The surface this nanobody covered on its target, a cyanobacterial DUF1436 family protein, was a stretch of beta strands rich in methionines and aromatic residues, bordered by an acidic loop and a helix. All structures and binding outcomes here were computed rather than measured.

Target sequence: MSMVRVYLYGVDRKVLIPKMAQTEDGMLVETAPVEMFDVTDVDTWKAHVYKQLVEGLKYIKGKDQTTNPGSAILEKLNLSKWSDFERFSVMYIIHRGPKFISVYSTGRADDGMWTQGKSHRTFHPRAPLDIVVTEMVMDLLKEPEAIKKEPRLLLG

Starting nanobody: QVQLQESGGGLVQAGGSLRLSCAASGTTFSIYSMGWYRQAPGKEREFVATIVEDGSTNYADSVKGRFTISRDNAKNTVYLQMNSLKPEDTAVYYCAVYSIWIPAGRGNGGYWGQGTQVTVSS

The two are predicted to dock like this:
């Protein structure tokens, strides 16, 4: 089992990919480090997504849960508030389960909570991972508008 | 607003059984994982059992073979059947749910109930 989360952030379209971990209670959580790429550097961050899917999840024992993993993203972007990141980002998820590999986009509910977005693709669990990653990359590259609500915040 | 309502706690003799329930409401998202955690007086909260949407389960070693977790996805409800209860199982039991759509900055998608007391007398 593995998971990758890929954020697309800001007017400059930065790609952020946190390390993922599985806790002993089976939860899938983000951890440091967070890798950052320009979206145009497609071959580089695509290769990183593939590598993370192949490597799988690191295991975190007991109460040694990650420190606030959102702080790793904020530190990488030199931001002080999660809302400053969240308002200008979208997230894609690849989840390798025992029965399916799933690619999700994400969206916002009316209350501002993250939810499943419009795009959901499923693949056979033995599907070639390069095909799965390519489909997610092509979907992500079509995201021109994740970032338009308050342009001045994106220039800081 | 996600609301979690635990029920089924109480006082029971050692060797007895209890069944805990927790219903989740007010979600605008699919719940990936539901589970139970417990905290005894003076101790840190510990993992007990979780169940994910595909039916896969995880148990703490201290409860394996005695406790069984299950979920009803149509009702967004998780159950914990606790058999062969021991005095060391005495704790407040908390329901928790997790969503894979909630990013890390919002606590990695974790939501918690108020807890229900389980007391096992010898």
């Amino acid at each position: 089992m593995s998971m990758v989360r890929v954020y697309l952030y800001g007017v400059d379209r930065k790609v952020l990919i946190p390390k993922m971990a599985q806790t002993e209670d089976g939860m899938l959580v983000e951890t440091a480090p967070v890798e950052m790429f320009d979206v145009t550097d497609v071959d580089t961050w695509k290769a990183h997504v593939y590598k993370q899917l192949v490597e799988g999840l690191k295991y975190i024992k007991g109460k040694d849960q990650t420190t606030n993993p959102g702080s790793a993203i904020l530190e990488k972007l030199n931001l002080s508030k999660w809302s400053d990141f969240e308002r200008f980002s979208v997230m894609y998820i690849i989840h390798r389960g025992p029965k399916f590999i799933s690619v999700y986009s994400t969206g916002r509910a009316d209350d501002g909570m993250w939810t499943q977005g419009k795009s959901h693709r499923t693949f056979h669990p033995r599907a070639p991972l390069d095909i799965v990653v390519t489909e997610m990359v092509m979907d992500l590259l079509k995201e021109p508008e994740a970032i338009k609500k308050e342009p001045r915040l994106l220039l800081g | 607003q996600v609301q979690l309502q635990e029920s089924g706690g109480g006082l029971v003799q050692a060797g007895g059984s209890l069944r805990l329930s927790c219903a989740a409401s007010g979600t605008t998202f699919s719940i990936y994982s539901m589970g139970w955690y417990r905290q005894a007086p003076g101790k840190e909260r510990e993992f007990v059992a979780t169940i994910v949407e595909d039916g896969s389960t995880n148990y703490a070693d201290s409860v394996k073979g005695r406790f069984t977790i299950s979920r009803d996805n149509a009702k967004n409800t998780v159950y914990l059947q606790m058999n062969s209860l021991k005095p060391e199982d005495t704790a407040v039991y908390y329901c928790a749910v997790y969503s894979i759509w909630i990013p890390a900055g919002r606590g990695n998608g974790g939501y918690w109930g108020q807890g229900t007391q389980v007391t096992v007398s010898s």

Numbering is sequential along each chain, with no antibody scheme. In the starting model, the binder's CDR3 lay across the strands and reached the helix at target Trp82 and Glu86, while CDR2 and framework residues gathered around target Asp25. Each trial was compared with the reference, meaning the best design up to that point.

## Trial 1: Y98R

According to the structural model, Y98R increased binding. In CDR3, Tyr98 had hydrogen-bonded to target Arg5 and the Leu28 backbone and rested against Met27. Arginine kept only the Met27 contact, while binder Trp101 gained target Trp114 and binder Arg106 bonded to the target's Gly112 backbone. A positive charge may have suited the nearby acidic loop, though no salt bridge to it appeared here. The edit was kept.

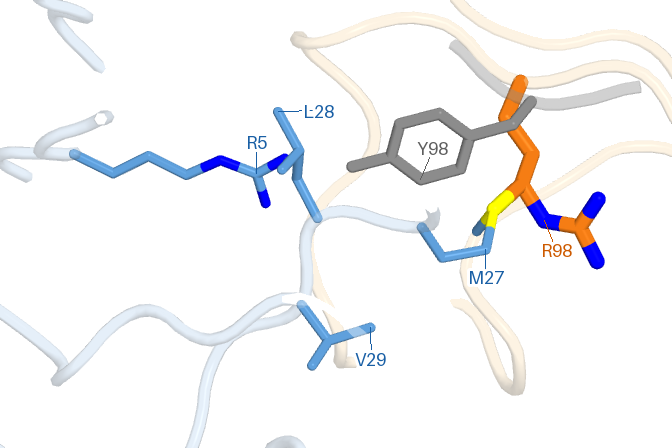
Y98R, with the old side chain in gray, the new one in orange, and target Arg5, Met27, Leu28 and Val29 in blue. Each close-up shows one of several predicted models, with close polar atoms joined by dashes; only those that persist from model to model count as bonds in the text.

## Trial 2: E53I and R106A

In this model, E53I with R106A appeared to leave the nanobody far worse at binding, and both were dropped. Glu53 in CDR2 had only grazed target His95, whereas Arg106 in CDR3 had made a salt bridge with target Glu86 and contacted Met113 and Gly112. The variant could not be placed reliably. Losing the arginine seems the likelier cause, but neither edit was tried alone.

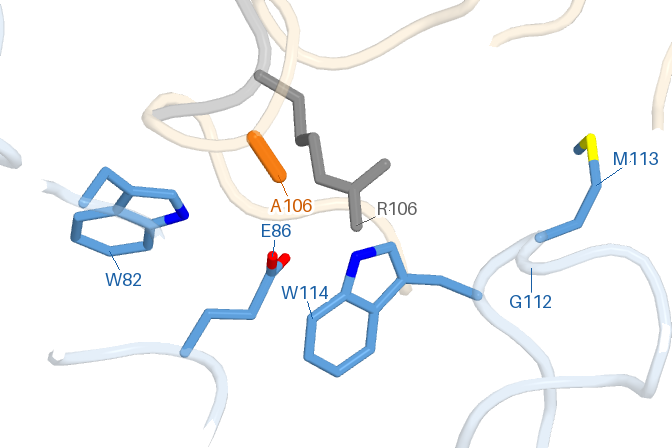
R106A beside target Trp82, Glu86, Gly112, Met113 and Trp114.

## Trial 3: Y32F and T50S

The predicted consequence of Y32F with T50S was a large loss in complex formation, so the reference stood. Tyr32 in CDR1 had leaned on target Leu28, and Thr50 in CDR2 had held target Asp25 through packing and a bond to its backbone. Only a hydroxyl and a methyl were removed, yet no dependable pose remained to show which mattered.

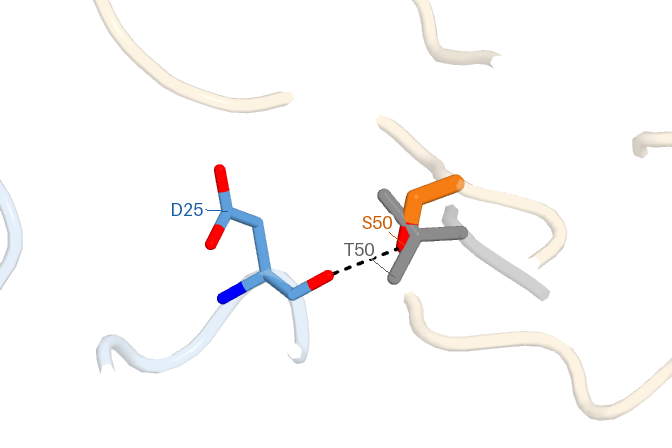
T50S next to target Asp25.

## Trial 4: G105I and G109P

The variant carrying G105I and G109P was predicted to perform worse than the reference and was set aside. In CDR3, Gly105 had brushed target Gly70 and Trp82, while Gly109 had no consistent partner. The new pose was uncertain. A branched side chain or a rigid proline may have obstructed a loop shape that glycine allowed.

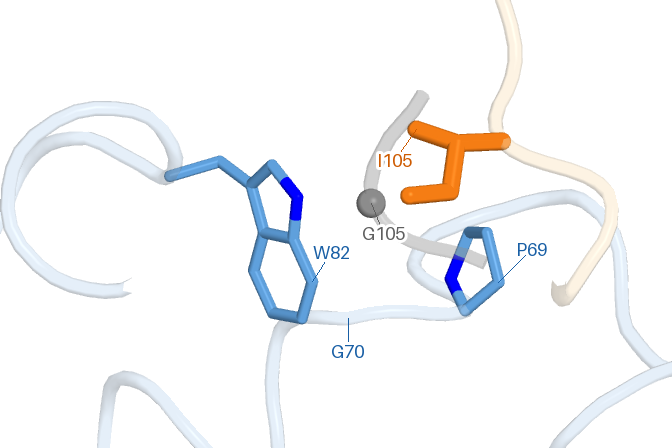
G105I laid onto the earlier pose, near target Pro69, Gly70 and Trp82.

## Trial 5: V52I

V52I increased binding in the model and was carried forward. Val52 in CDR2 had just reached target Gly26, and isoleucine added faint contacts with Met1 and Gln22. Binder Tyr32 gained packing against target Met1 and hydrogen bonds to Gln22 and the Gly26 backbone, although binder Pro103 lost target Tyr7. The extra carbon may have helped indirectly, by settling CDR1.

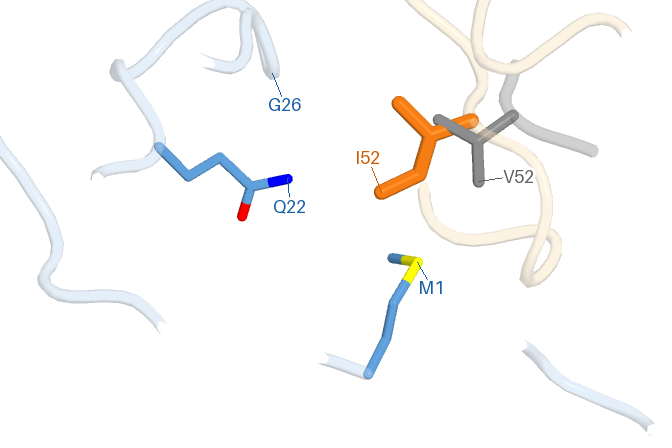
V52I with target Met1, Gln22 and Gly26.

## Trial 6: W101S and G105K

W101S with G105K appeared to make the modelled binder much poorer at binding, and neither was kept. Trp101 in CDR3 had spread over target Ile93, Tyr104, Trp114, Thr115 and Gln116, a patch serine is too small to cover. Lysine also put a long, charged chain where Gly105 had skimmed target Pro69, Gly70 and Trp82. Either could explain why no reliable pose emerged.

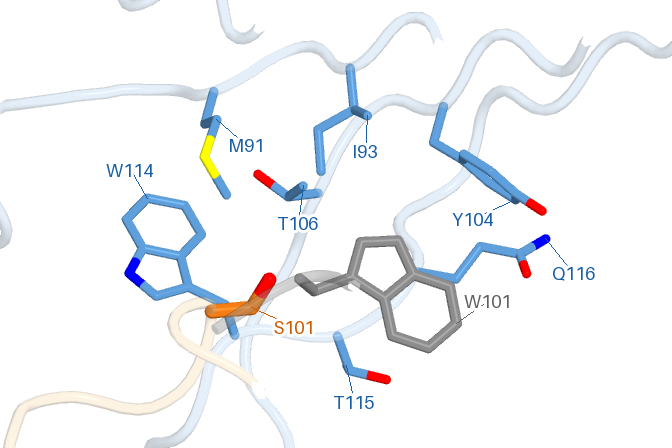
W101S superimposed on the earlier pose, facing target Ile93, Tyr104, Trp114, Thr115 and Gln116.

## Trial 7: I100L and G105A

For I100L with G105A, the computed result was a gain in complex formation, making this the new reference. In CDR3, Leu100 kept target Met3 and His95, gave up Tyr104 and bonded through its backbone to Arg5. Ala105 settled against target Trp82, which glycine had only brushed, and the neighbouring Ala104 backbone bonded to target Glu30. A methyl plausibly filled the space beside the indole without crowding it, though both edits could have contributed.

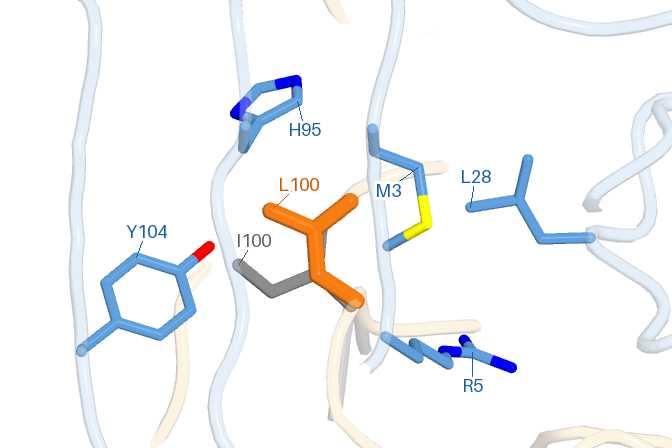
I100L among target Met3, Arg5, Leu28, His95 and Tyr104.

## Trial 8: Y32F and L100G

Against the target, the Y32F and L100G variant performed far worse than the reference in prediction and was discarded. Binder Tyr32 lost the hydroxyl that had bonded to target Gln22, and glycine removed the side chain that had covered target Met3 and His95. With no trustworthy pose, the damage could not be divided between them.

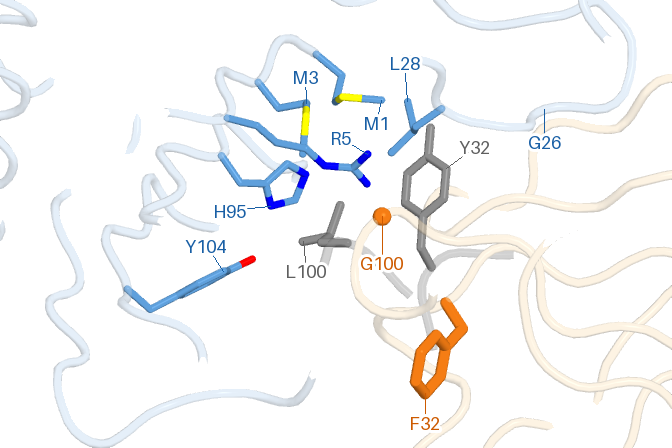
L100G and Y32F laid onto the earlier pose, with target Met1, Met3, Arg5, Leu28 and His95.

## Trial 9: L100I

According to the model, the reversion L100I decreased binding, so leucine stayed. Isoleucine retained target Met3, His95 and Arg5 and even added Tyr104, but binder Glu53 lost its packing against target Pro98. This suggested that leucine had contributed in trial 7, although the local contacts did not explain why.

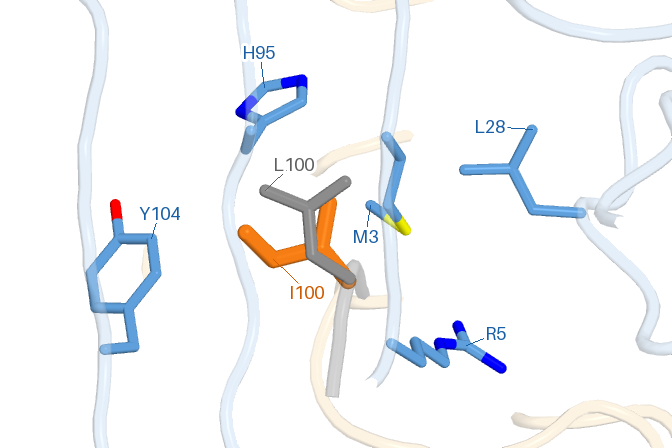
L100I with target Met3, Arg5, Leu28, His95 and Tyr104.

## Trial 10: Y32F and I102L

In the model, Y32F with I102L seemed to leave the nanobody worse at binding, and the pair was dropped. Phe32 held none of tyrosine's contacts with target Met1, Gln22 and Leu28. In CDR3, Leu102 kept the backbone bond to target Arg5 but traded Met113 for Trp114. The pose shifted, and binder Glu53 let go of target His95 and Pro98. Every variant containing Y32F had fared poorly, which implicated the hydroxyl without isolating it.

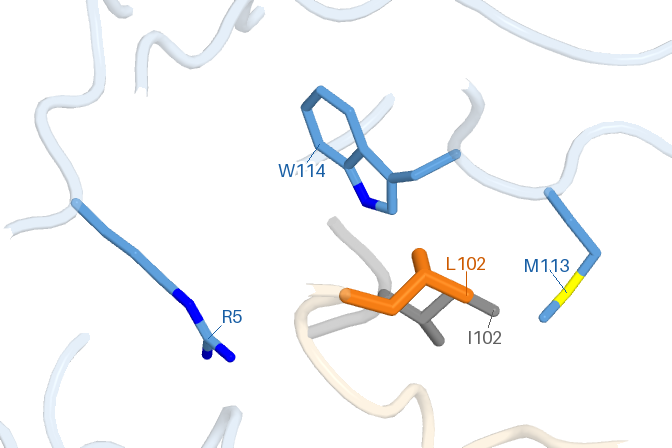
I102L near target Arg5, Met113 and Trp114.

## Trial 11: N58Q and I102M

N58Q with I102M brought a large predicted loss in complex formation, leaving the reference unchanged. Asn58 in CDR2 had sat against target Glu24, while the longer glutamine only skimmed that loop. Met102 preserved the contacts with target Arg5 and Met113. Binder Tyr32 and Glu53 lost their respective hydrogen bonds to target Gln22 and His95, so a disturbed polar network may have been responsible.

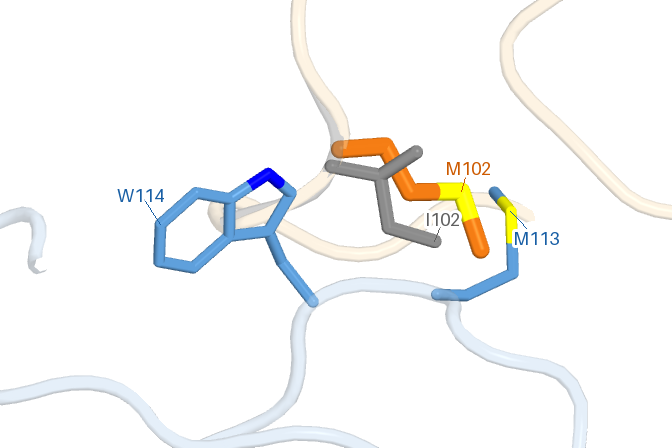
I102M beside target Met113 and Trp114.

## Trial 12: W101K

The W101K variant was predicted to perform far worse than the reference and was rejected. Tryptophan had covered target Ile93, Tyr104, Thr115 and Gln116, and with lysine the binder found no convincing placement. This single edit isolated the importance of Trp101, probably because a thin, charged chain cannot replace a broad ring on a partly hydrophobic patch.

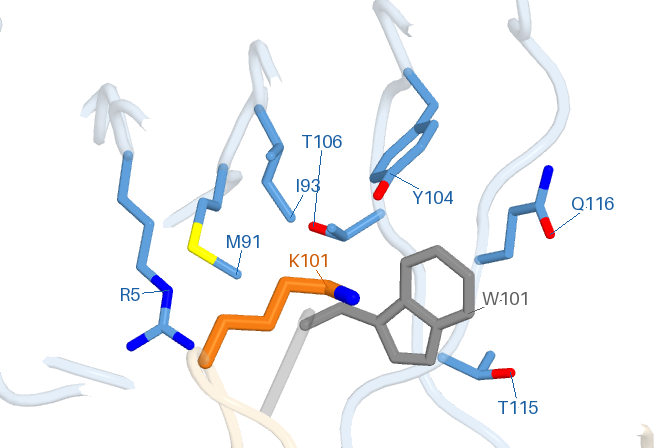
W101K superimposed on the earlier pose, with target Ile93, Tyr104, Thr115 and Gln116.

## Trial 13: F29D and L100I

According to the structural model, F29D with L100I greatly increased binding, and both were adopted. Phe29 in CDR1 had no stable target contact, and aspartate only grazed target Tyr104. Ile100 kept leucine's contacts and added target Ile93. Binder Ser33 gained packing and a hydrogen bond at target Gly26, and the binder's Ser99 backbone bonded to target Arg5.

Because L100I alone had hurt this same reference, the gain depended on F29D, by itself or together with isoleucine. Its own contact explained little, so it may have worked by letting the loops reseat.

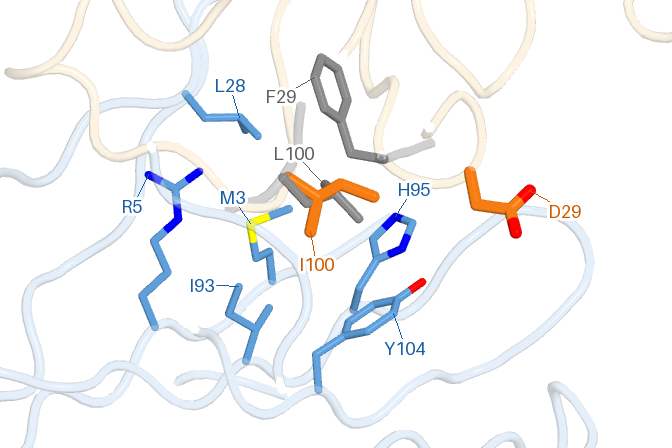
L100I and F29D with target Met3, Arg5, Ile93, His95 and Tyr104.

## Trial 14: P103M

P103M appeared to weaken binding in the model, so proline stayed. In CDR3, Pro103 had nestled among target Tyr7, Trp82, Met91 and Trp114, and methionine kept all but Tyr7. Despite new contacts at binder Arg98 and Ile102, binder Ser99 lost target Arg5 and binder Ile100 lost target Ile93. The compact ring probably both fitted this aromatic pocket and braced the loop.

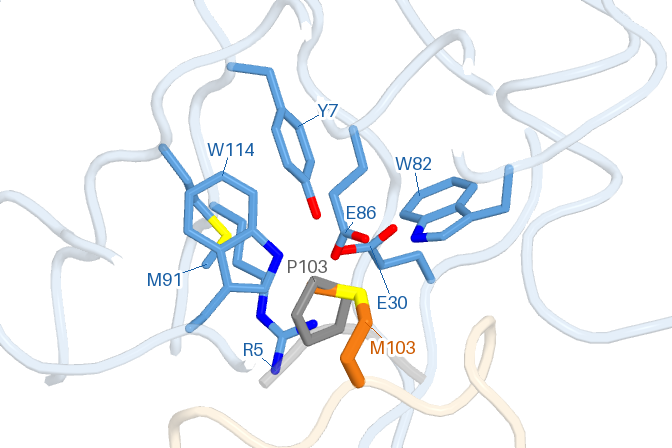
P103M among target Tyr7, Trp82, Met91 and Trp114.

## Trial 15: T50N

The computed effect of T50N on complex formation was a loss, and it was not retained. Asparagine preserved the hydrogen bond to the target's Asp25 backbone but no longer packed against that residue, and binder Ser33 lost its packing on target Gly26. Threonine's branched shape therefore seemed to matter alongside its hydroxyl, consistent with the result of the T50S pair.

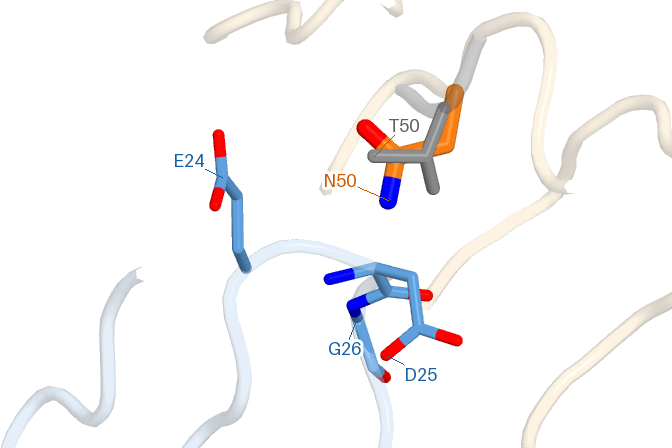
T50N beside target Glu24, Asp25 and Gly26.

## Trial 16: E53R and I102F

The E53R and I102F variant was predicted to bind far worse than the reference and was dropped. Glu53 had bonded to target His95 and lain against Pro98, whereas arginine merely brushed Tyr104. Phe102 lost both the backbone bond to target Arg5 and the packing on Met113. Charge reversal, excess bulk or both could have been responsible.

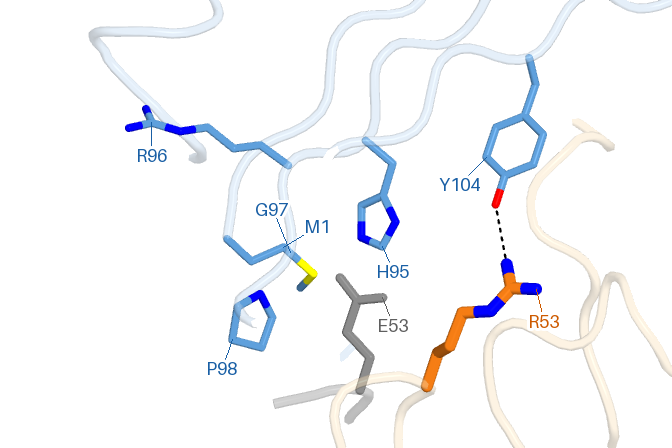
E53R near target His95, Arg96, Pro98 and Tyr104.

## The resulting design

The best design came from trial 13 and was predicted to bind far better than the start. It carried F29D, V52I, Y98R and G105A, with position 100 back at isoleucine.

Final sequence: QVQLQESGGGLVQAGGSLRLSCAASGTTDSIYSMGWYRQAPGKEREFVATIIEDGSTNYADSVKGRFTISRDNAKNTVYLQMNSLKPEDTAVYYCAVRSIWIPAARGNGGYWGQGTQVTVSS

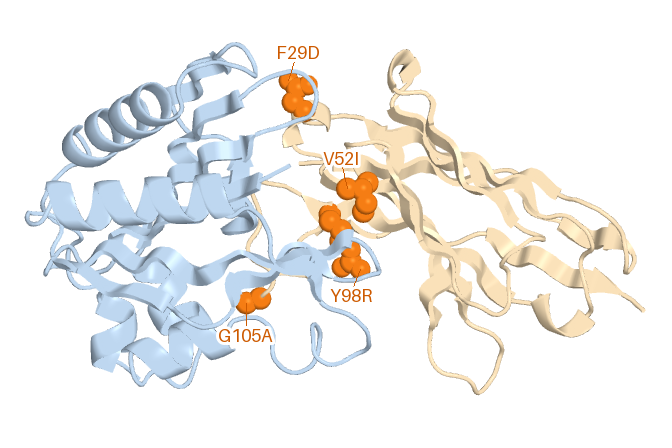
The final complex, with the target in pale blue, the binder in pale orange and the side chains changed by F29D, V52I, Y98R and G105A as orange spheres.

On the target's strands, the predictions favored a hydrophobic CDR3 whose backbone bonded to target Arg5. That meant a branched aliphatic residue at binder position 100, tryptophan at 101, isoleucine at 102 and proline at 103. Toward the helix, they favored designs with a small alanine at 105 against target Trp82 and arginine at 106 opposite target Glu86, though these positions were only edited in pairs.

Around target Asp25, the favored design used binder Tyr37, Phe47 and Thr50, plus Arg98, which formed a salt bridge there in the final model. Binder Tyr32 and Glu53 supplied hydrogen bonds to target Gln22 and His95, while binder Asp29 and Ile52 seemed to help indirectly.

The predictions argued most directly against lysine at binder position 101, methionine at 103 and asparagine at 50. Paired edits also cautioned against removing the Tyr32 hydroxyl, stripping the side chain at 100, adding bulk at 102 or 105, and giving up the native charges at 53 and 106.